Designing an antibody Fv against a bacterial stress responsive protein

The binder covers a helical surface of a bacterial stress responsive protein, where exposed leucines and a valine lie among acidic and basic side chains. It is an antibody Fv, with a heavy and a light chain.

Target sequence: MIRHVVFFKFKPESAADRTEVLDQLRALPDKINVIRSFEVGEDVLHSARSWDAVLIAAYDDLQALDIYTRHDDHVEVALKLREICDAVASVDFEY

Starting design: VH: QVQLLESGAVLARPGTSVKISCKASGFSITYEINHWVKQRPGQGLEWIGGNRVYFEETMYDPKFQGRVTITADTSTSTVFMELSSLRSEDTAVYYCARNEKWYIAYWGQGTLVTVSS VL: DIQMTQSPSSLSASVGDRVTITCKASQDIRKWVSWYQQKPEKAPKSLIYYASWRADGVPSRFSGSGSGTDYTLTISSLQPEDFATYYCLQNGYSPWTFGGGTKVEIK

The predicted pose of the binder on its target:
Amino acid sequence: MIRHVVFFKFKPESAADRTEVLDQLRALPDKINVIRSFEVGEDVLHSARSWDAVLIAAYDDLQALDIYTRHDDHVEVALKLREICDAVASVDFEY
Amino acid sequence: QVQLLESGAVLARPGTSVKISCKASGFSITYEINHWVKQRPGQGLEWIGGNRVYFEETMYDPKFQGRVTITADTSTSTVFMELSSLRSEDTAVYYCARNEKWYIAYWGQGTLVTVSS
Amino acid sequence: DIQMTQSPSSLSASVGDRVTITCKASQDIRKWVSWYQQKPEKAPKSLIYYASWRADGVPSRFSGSGSGTDYTLTISSLQPEDFATYYCLQNGYSPWTFGGGTKVEIK
């Protein structure tokens, strides 16, 4: 199986938009059937090394992750996230 | 630093074959589409095909099906295009290119193939 | 195959003009269109993807729009370095198909 972990750091000027975009991200499991698990969390510690939000998701294999990545509904949300974030980081690993 | 470096220009005779190499650096050729694009002198861009090595998928435009073969060697990070039964209209610049998720993001410098009798 | 009809095939414009180039797809391509700039004897350079998103490092005077079958590349204030040929590409369905190109000449 593949674990997909993505960290988000929002632009300060985009704070008003982040709730709506994160809710759109949370809606993807209803639209994309290759998603096995999908958690979206917002940071609560606010430390010097903290990021602002995380996606933790699972897929059966790299083919399922690819279907997710290229899915129209995911692309729409991913591009909105690109617009409101200063940085995005990810790790994809087998488990 | 993402780079695509193609092999040098080719002079070829009609009826022969040519194989162009494209060496990639700064990324893996395994997961994203490795594209090939043709451009005749003074003409537009024409998609030939592409391959996704990990998924064992190769796609060709029907206009090239049967004459073109796209392959890859992941151990050398090199993609190849072989074009057979060359004819004068195959005189063109051939670009290798790399997809980045949703579009063609990086291009090689192009390889001129000249077919003359 | 999806045909991409790009227009105009060429145009001449002055520095500072707003330039609009269109591509019409023979069927709905769901915003899967990208735009490329090519200068003489150079490889193409990516400008726009997914109809409206600028590739990294592309000046903000380049923008894209459209949905369904009708897509547009706009240069809001033409600069001397924008002399080039522009191509649309539909990349939603195999085989991927380029438009015929638009040559932009600066007066």

Every structure here is computed, and each change in binding comes from a model's rating of the predicted interface, not from measurement. Residues marked heavy or light belong to the binder, numbered sequentially along each chain. Each variant is built on and compared with the reference, the best design so far, which at first is the starting design.

1. What happens on changing heavy arginine 52 to glycine and heavy phenylalanine 55 to leucine? In CDR-H2, Arg52 forms a salt bridge with target Asp66 and lies near the like-charged Arg70, while Phe55 rests against target Leu62, Gln63 and Asp66. Result: The variant is strongly disfavored by the calculation. No reliable pose emerges. Removing a charge partner and an aromatic ring together may leave this patch poorly held.

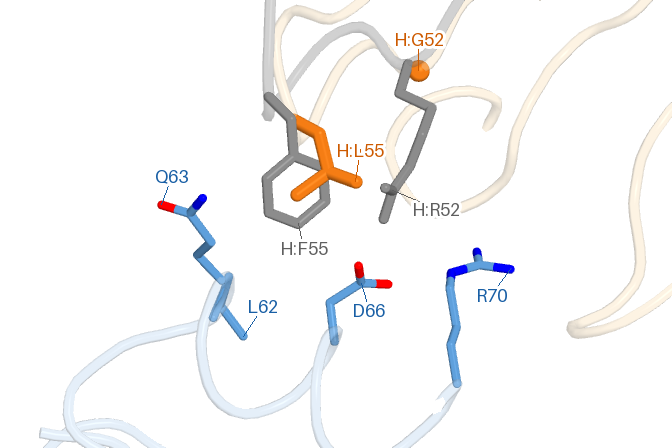
Heavy Arg52 to glycine and Phe55 to leucine, overlaid on the reference pose by target Leu62, Gln63, Asp66 and Arg70, with old side chains gray, new ones orange and target residues blue. Dashes in these pictures mark polar contacts in a single prediction; the text counts only contacts that most of the models share.

2. What follows from heavy tryptophan 102 to lysine with light tryptophan 53 to aspartate? Heavy Trp102, in CDR-H3, hydrogen bonds to the backbone of target Thr69 and covers Val75, Ala78 and Leu79. Light Trp53, in CDR-L2, touches target Leu79 and Glu83. Result: Predicted affinity decreases sharply. The model cannot place the binder with confidence. Both swaps bring charge to a nonpolar patch, and the aspartate may also repel Glu83.

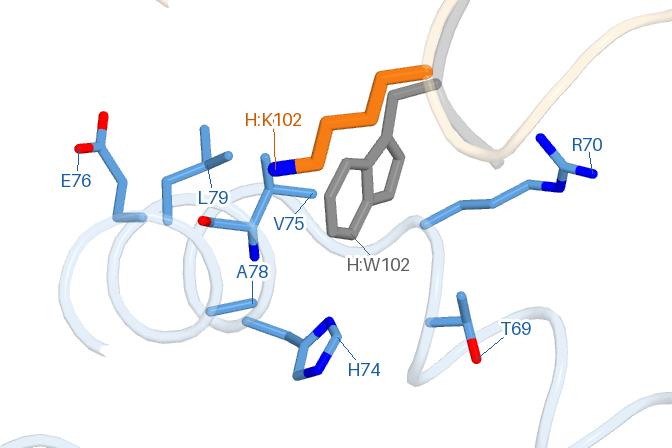
Heavy Trp102 to lysine, overlaid on the reference pose near target Thr69, Val75, Ala78 and Leu79.

3. How does the design respond to heavy glutamate 32 to leucine, light tyrosine 49 to phenylalanine and light arginine 54 to glycine? Heavy Glu32 pairs with target Arg70. Light Tyr49, a framework residue, touches target Leu79 and hydrogen bonds to Arg82, which light Arg54 also bonds through a backbone contact. Result: It scores far below the reference. The pose is uncertain. A lost salt bridge or a loop loosened by glycine could be responsible, but the swaps cannot be separated.

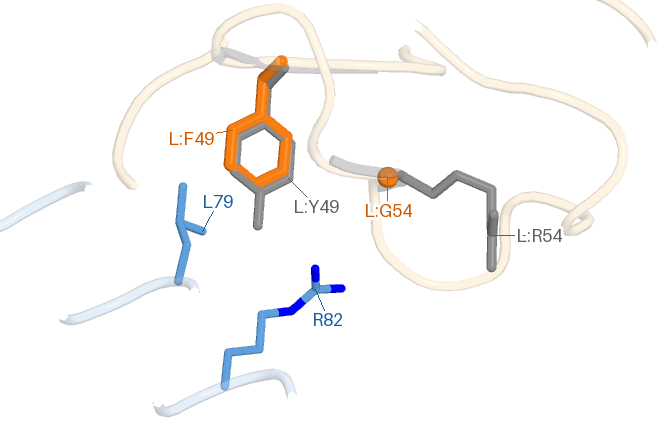
Light Tyr49 to phenylalanine and Arg54 to glycine, overlaid on the reference pose beside target Leu79 and Arg82.

4. What comes of light arginine 30 to lysine and light aspartate 56 to leucine? Arg30, in CDR-L1, forms a salt bridge with target Asp72, and Asp56 forms one with target Arg82. Result: The pair is predicted to impair binding severely. No dependable complex is found. Leucine cannot pair with a charge, and lysine, though positive, may lack the reach and hydrogen-bonding geometry of arginine.

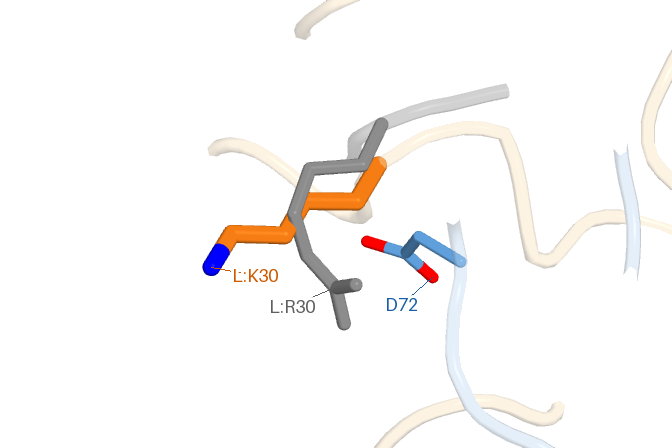
Light Arg30 to lysine, with target Asp72.

5. What is the effect of heavy tyrosine 31 to glutamate, heavy asparagine 99 to lysine and light arginine 30 to phenylalanine? Heavy Tyr31 lies against target Leu62, heavy Asn99 grazes target Arg70, and light Arg30 pairs with target Asp72. Result: This is a much poorer predicted binder. Its placement is unresolved. Each swap is a plausible mismatch: an acid beside leucine, a positive charge near arginine, and a neutral ring facing aspartate.

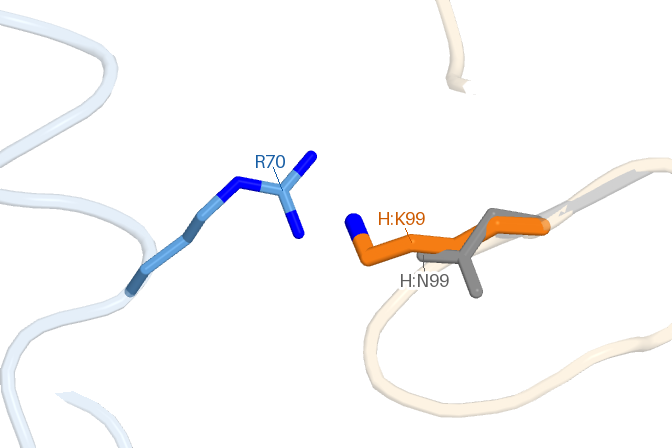
Heavy Asn99 to lysine, overlaid on the reference pose near target Arg70.

6. How do heavy tryptophan 102 to methionine and light tyrosine 50 to tryptophan fare? Heavy Trp102 bonds to target Thr69 and spans the nonpolar patch. Light Tyr50 touches target Val75, Glu76 and Leu79 and hydrogen bonds to Glu76. Result: The calculation heavily disfavors them. Again there is no trustworthy pose. Nonpolar character alone seems insufficient, since methionine lacks a broad ring, while tryptophan is bulkier than tyrosine and has no hydroxyl.

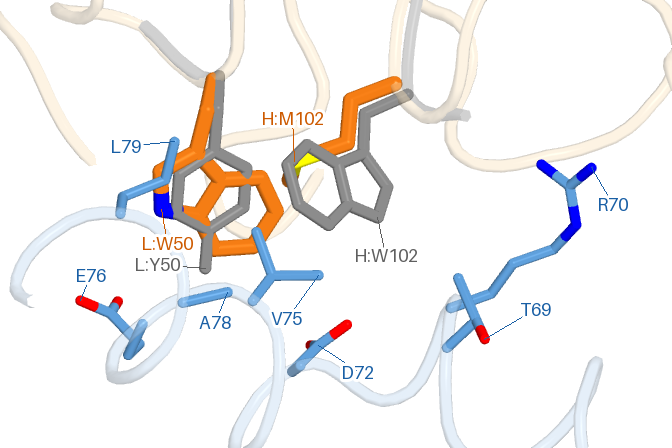
Heavy Trp102 to methionine and light Tyr50 to tryptophan, overlaid on the reference pose near target Thr69, Val75, Glu76 and Leu79.

7. What happens with heavy isoleucine 33 to arginine, light tyrosine 49 to phenylalanine and light serine 52 to arginine? Heavy Ile33 and light Ser52 make no steady target contact, while light Tyr49 touches target Leu79 and bonds to Arg82. Result: Predicted affinity increases, and this variant becomes the reference. Light Phe49 gives up the hydrogen bond but rests against both Leu79 and Arg82. Neither new arginine holds a steady contact, so the contacts do not readily explain the gain.

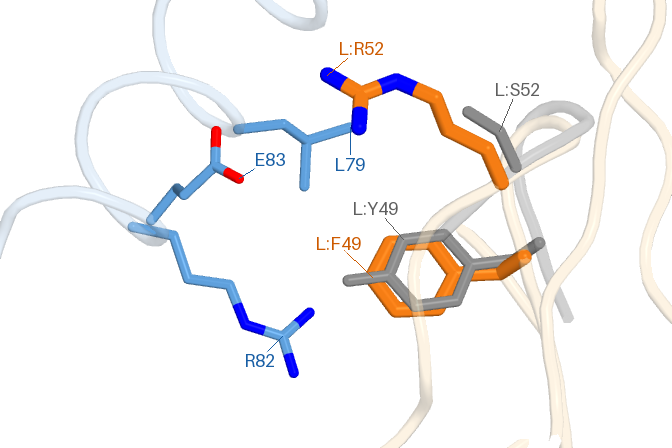
Light Tyr49 to phenylalanine and Ser52 to arginine, with target Leu79, Arg82 and Glu83.

8. What follows from heavy lysine 101 to isoleucine and light tryptophan 53 to tyrosine? In the current reference, heavy Lys101 only brushes target Arg70, and light Trp53 touches target Leu79 and Glu83. Result: The swaps are predicted to improve binding, and both are carried forward. Heavy Ile101 makes a backbone hydrogen bond to Arg70, and light Tyr53 keeps both contacts. Light Arg52 gains a salt bridge with Glu83, although heavy Trp102 loses its bond to Thr69. Removing a positive charge near Arg70 may help, as may a smaller ring beside light Arg52.

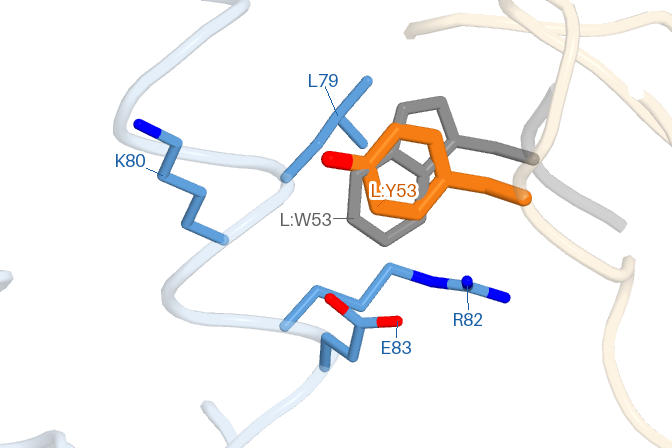
Light Trp53 to tyrosine, with target Leu79, Lys80, Arg82 and Glu83.

9. What comes of heavy tryptophan 102 to tyrosine, light tyrosine 53 to valine and light arginine 54 to tyrosine? Heavy Trp102 covers target Val75, Ala78 and Leu79, light Tyr53 touches target Leu79 and Glu83, and light Arg54 has its backbone bond to target Arg82. Result: The variant scores about level with the reference, which stays. Heavy Tyr102 touches Thr69, Val75 and Leu79 and hydrogen bonds to His74 and the Thr69 backbone. Light Val53 reaches only Leu79, and light Tyr54 keeps the backbone bond. Gains and losses may cancel, and a second kind of aromatic ring appears acceptable at heavy 102.

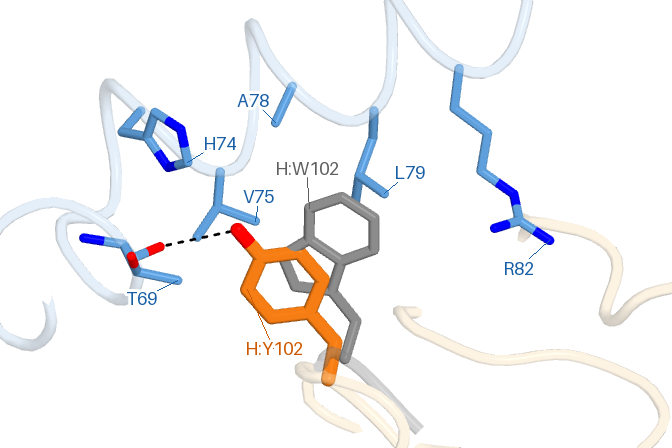
Heavy Trp102 to tyrosine, with target Thr69, His74, Val75, Ala78 and Leu79.

10. How does the design respond to heavy isoleucine 101 to alanine and heavy tyrosine 103 to serine? Ile101 has the backbone bond to target Arg70, and Tyr103 has no steady target contact. Result: It is a poorer predicted binder. Neither new residue holds a contact, although heavy Trp102 regains its bond to Thr69. Alanine has the same backbone as isoleucine, so the larger side chains may have been supporting the shape of CDR-H3.

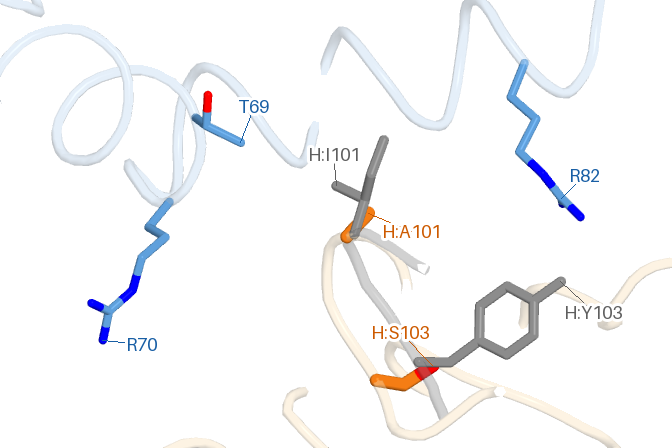
Heavy Ile101 to alanine and Tyr103 to serine, with target Thr69, Arg70 and Arg82.

11. What is the effect of heavy tyrosine 54 to serine, heavy phenylalanine 55 to isoleucine and heavy tryptophan 102 to methionine? Tyr54 touches target Leu62, Phe55 covers target Leu62, Gln63 and Asp66, and Trp102 covers target Val75, Ala78 and Leu79. Result: Predicted affinity falls steeply. Ser54 loses contact, Ile55 keeps only Gln63, and Met102 misses Ala78. Removing three rings probably leaves too little surface buried on both nonpolar patches.

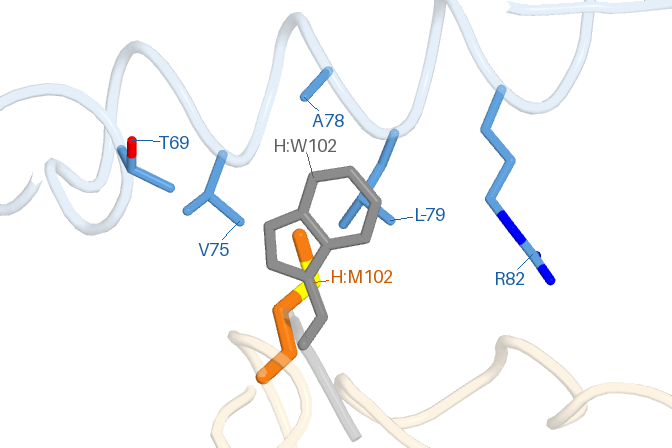
Heavy Trp102 to methionine, with target Thr69, Val75, Ala78, Leu79 and Arg82.

12. How do heavy phenylalanine 55 to isoleucine, light lysine 31 to glutamine and light arginine 52 to asparagine fare? Heavy Phe55 covers target Leu62, Gln63 and Asp66. Light Lys31 and light Arg52 form salt bridges with target Glu76 and Glu83, respectively. Result: The variant scores well below the reference, by a wide margin. Heavy Ile55 again touches only Gln63, and both bridges disappear. Elsewhere, heavy Arg52 settles against Asp66, light Trp32 meets Arg70 and heavy Trp102 bonds to Thr69, but these gains apparently cannot offset the losses.

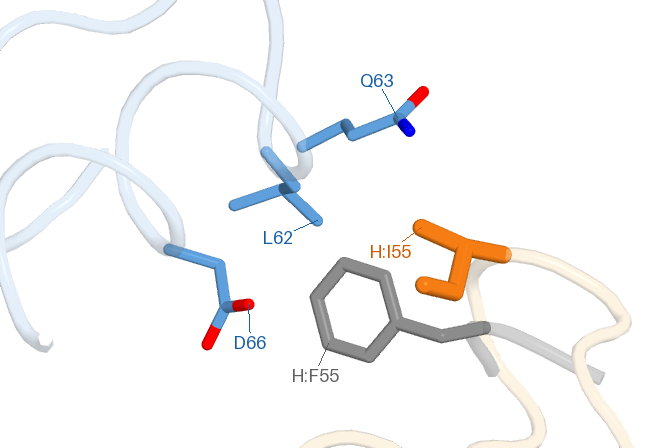
Heavy Phe55 to isoleucine, with target Leu62, Gln63 and Asp66.

13. What happens on changing heavy arginine 52 to asparagine and light tyrosine 53 to leucine? Heavy Arg52 pairs with target Asp66 close to Arg70, and light Tyr53 touches target Leu79 and Glu83. Result: A large drop in binding is predicted. The model settles on no clear pose. Variant 9 tolerated valine at light 53, which casts some suspicion on the asparagine, but the cause remains open.

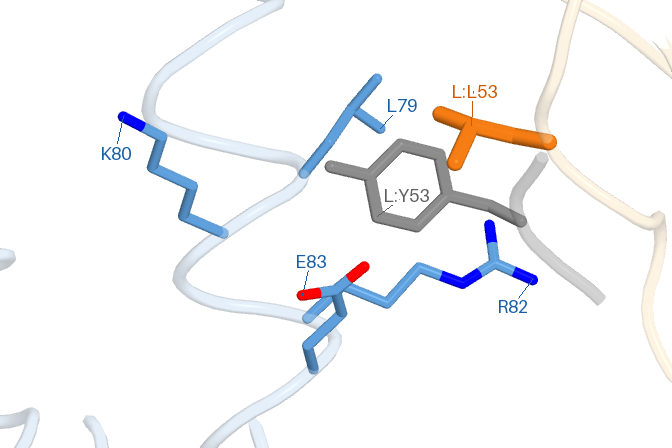
Light Tyr53 to leucine, overlaid on the reference pose near target Leu79, Lys80, Arg82 and Glu83.

14. What follows from heavy tyrosine 31 to phenylalanine, light arginine 30 to lysine and light tyrosine 50 to isoleucine? Heavy Tyr31 touches target Leu62, and light Arg30 pairs with target Asp72. Light Tyr50 covers target Val75, Glu76 and Leu79 and bonds to Glu76. Result: The calculation disfavors this variant. Heavy Phe31 touches both Leu62 and Asp66, but light Lys30 has no steady contact and light Ile50 keeps only Leu79. Light Lys31 also loses Glu76, and light Trp32 no longer rests against Val75. These light-chain contacts seem to support one another.

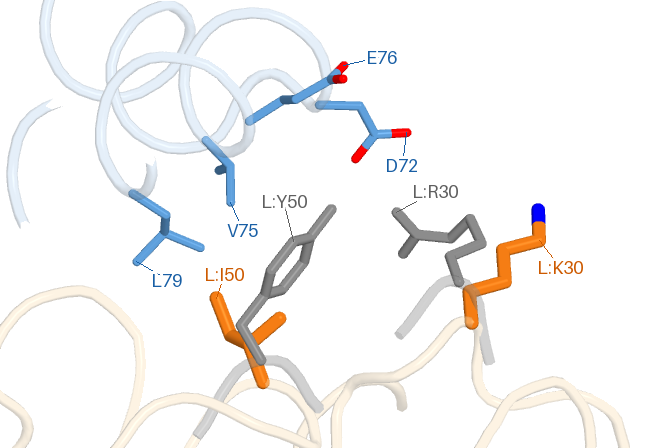
Light Tyr50 to isoleucine and Arg30 to lysine, with target Asp72, Val75, Glu76 and Leu79.

15. What comes of heavy arginine 52 to glutamine and light tryptophan 96 to tyrosine? Heavy Arg52 pairs with target Asp66 while lying near Arg70, and light Trp96, in CDR-L3, has no steady target contact. Result: This is a better predicted binder and becomes the reference. Neither new residue holds a contact, but heavy Arg33 takes over the salt bridge with Asp66, and heavy Trp102 regains its bond to Thr69. The handover may relieve crowding of positive charges, though the light-chain swap could also contribute. The contacts do not explain why glutamine fares differently from asparagine in variant 13.

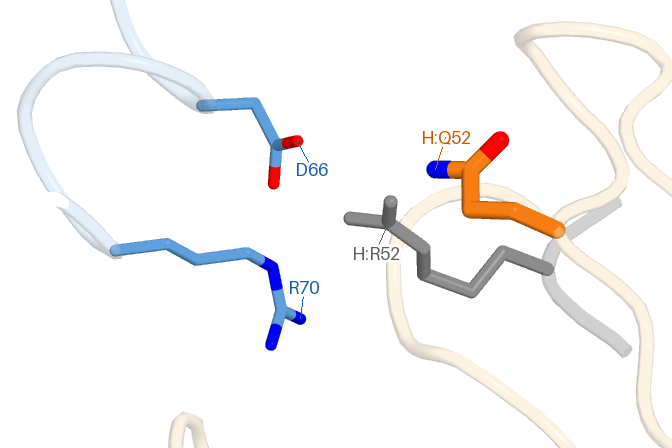
Heavy Arg52 to glutamine, with target Asp66 and Arg70.

Variant 15 is the best design overall and scores far above the start, with a confidently predicted interface. It carries heavy Arg33, Gln52 and Ile101, and light Phe49, Arg52, Tyr53 and Tyr96.

Final design: VH: QVQLLESGAVLARPGTSVKISCKASGFSITYERNHWVKQRPGQGLEWIGGNQVYFEETMYDPKFQGRVTITADTSTSTVFMELSSLRSEDTAVYYCARNEIWYIAYWGQGTLVTVSS VL: DIQMTQSPSSLSASVGDRVTITCKASQDIRKWVSWYQQKPEKAPKSLIFYARYRADGVPSRFSGSGSGTDYTLTISSLQPEDFATYYCLQNGYSPYTFGGGTKVEIK

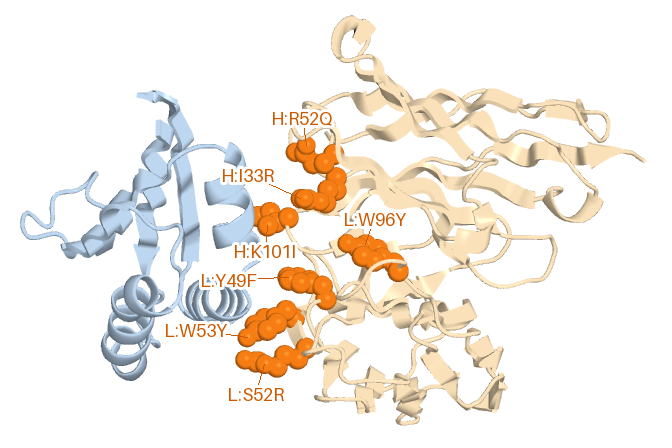
The whole final complex, with the target pale blue, the binder pale orange and side chains that differ from the start as orange spheres.

What does this target want from a binder? Every variant combines swaps, so the lessons for single positions are inferences. The predictions favor aromatic rings over both nonpolar patches. Heavy Tyr31, Tyr54 and Phe55 cover target Leu62. Heavy Trp102 and light Trp32, Phe49, Tyr50 and Tyr53 cover the patch formed by target Val75, Ala78 and Leu79, with tyrosine a possible alternative at heavy 102.

Around these patches, the predictions favor complementary charges: heavy Arg33 for target Asp66, light Arg30 for target Asp72, light Lys31 for target Glu76, light Arg52 for target Glu83 and light Asp56 for target Arg82. Near target Arg70, they favor a bulky, uncharged residue at heavy 101.

The calculation disfavors variants that put charge on the nonpolar patches, remove the ring at heavy 55 or 102, replace light Arg30 or Tyr50, or break a salt bridge with no other residue taking it over.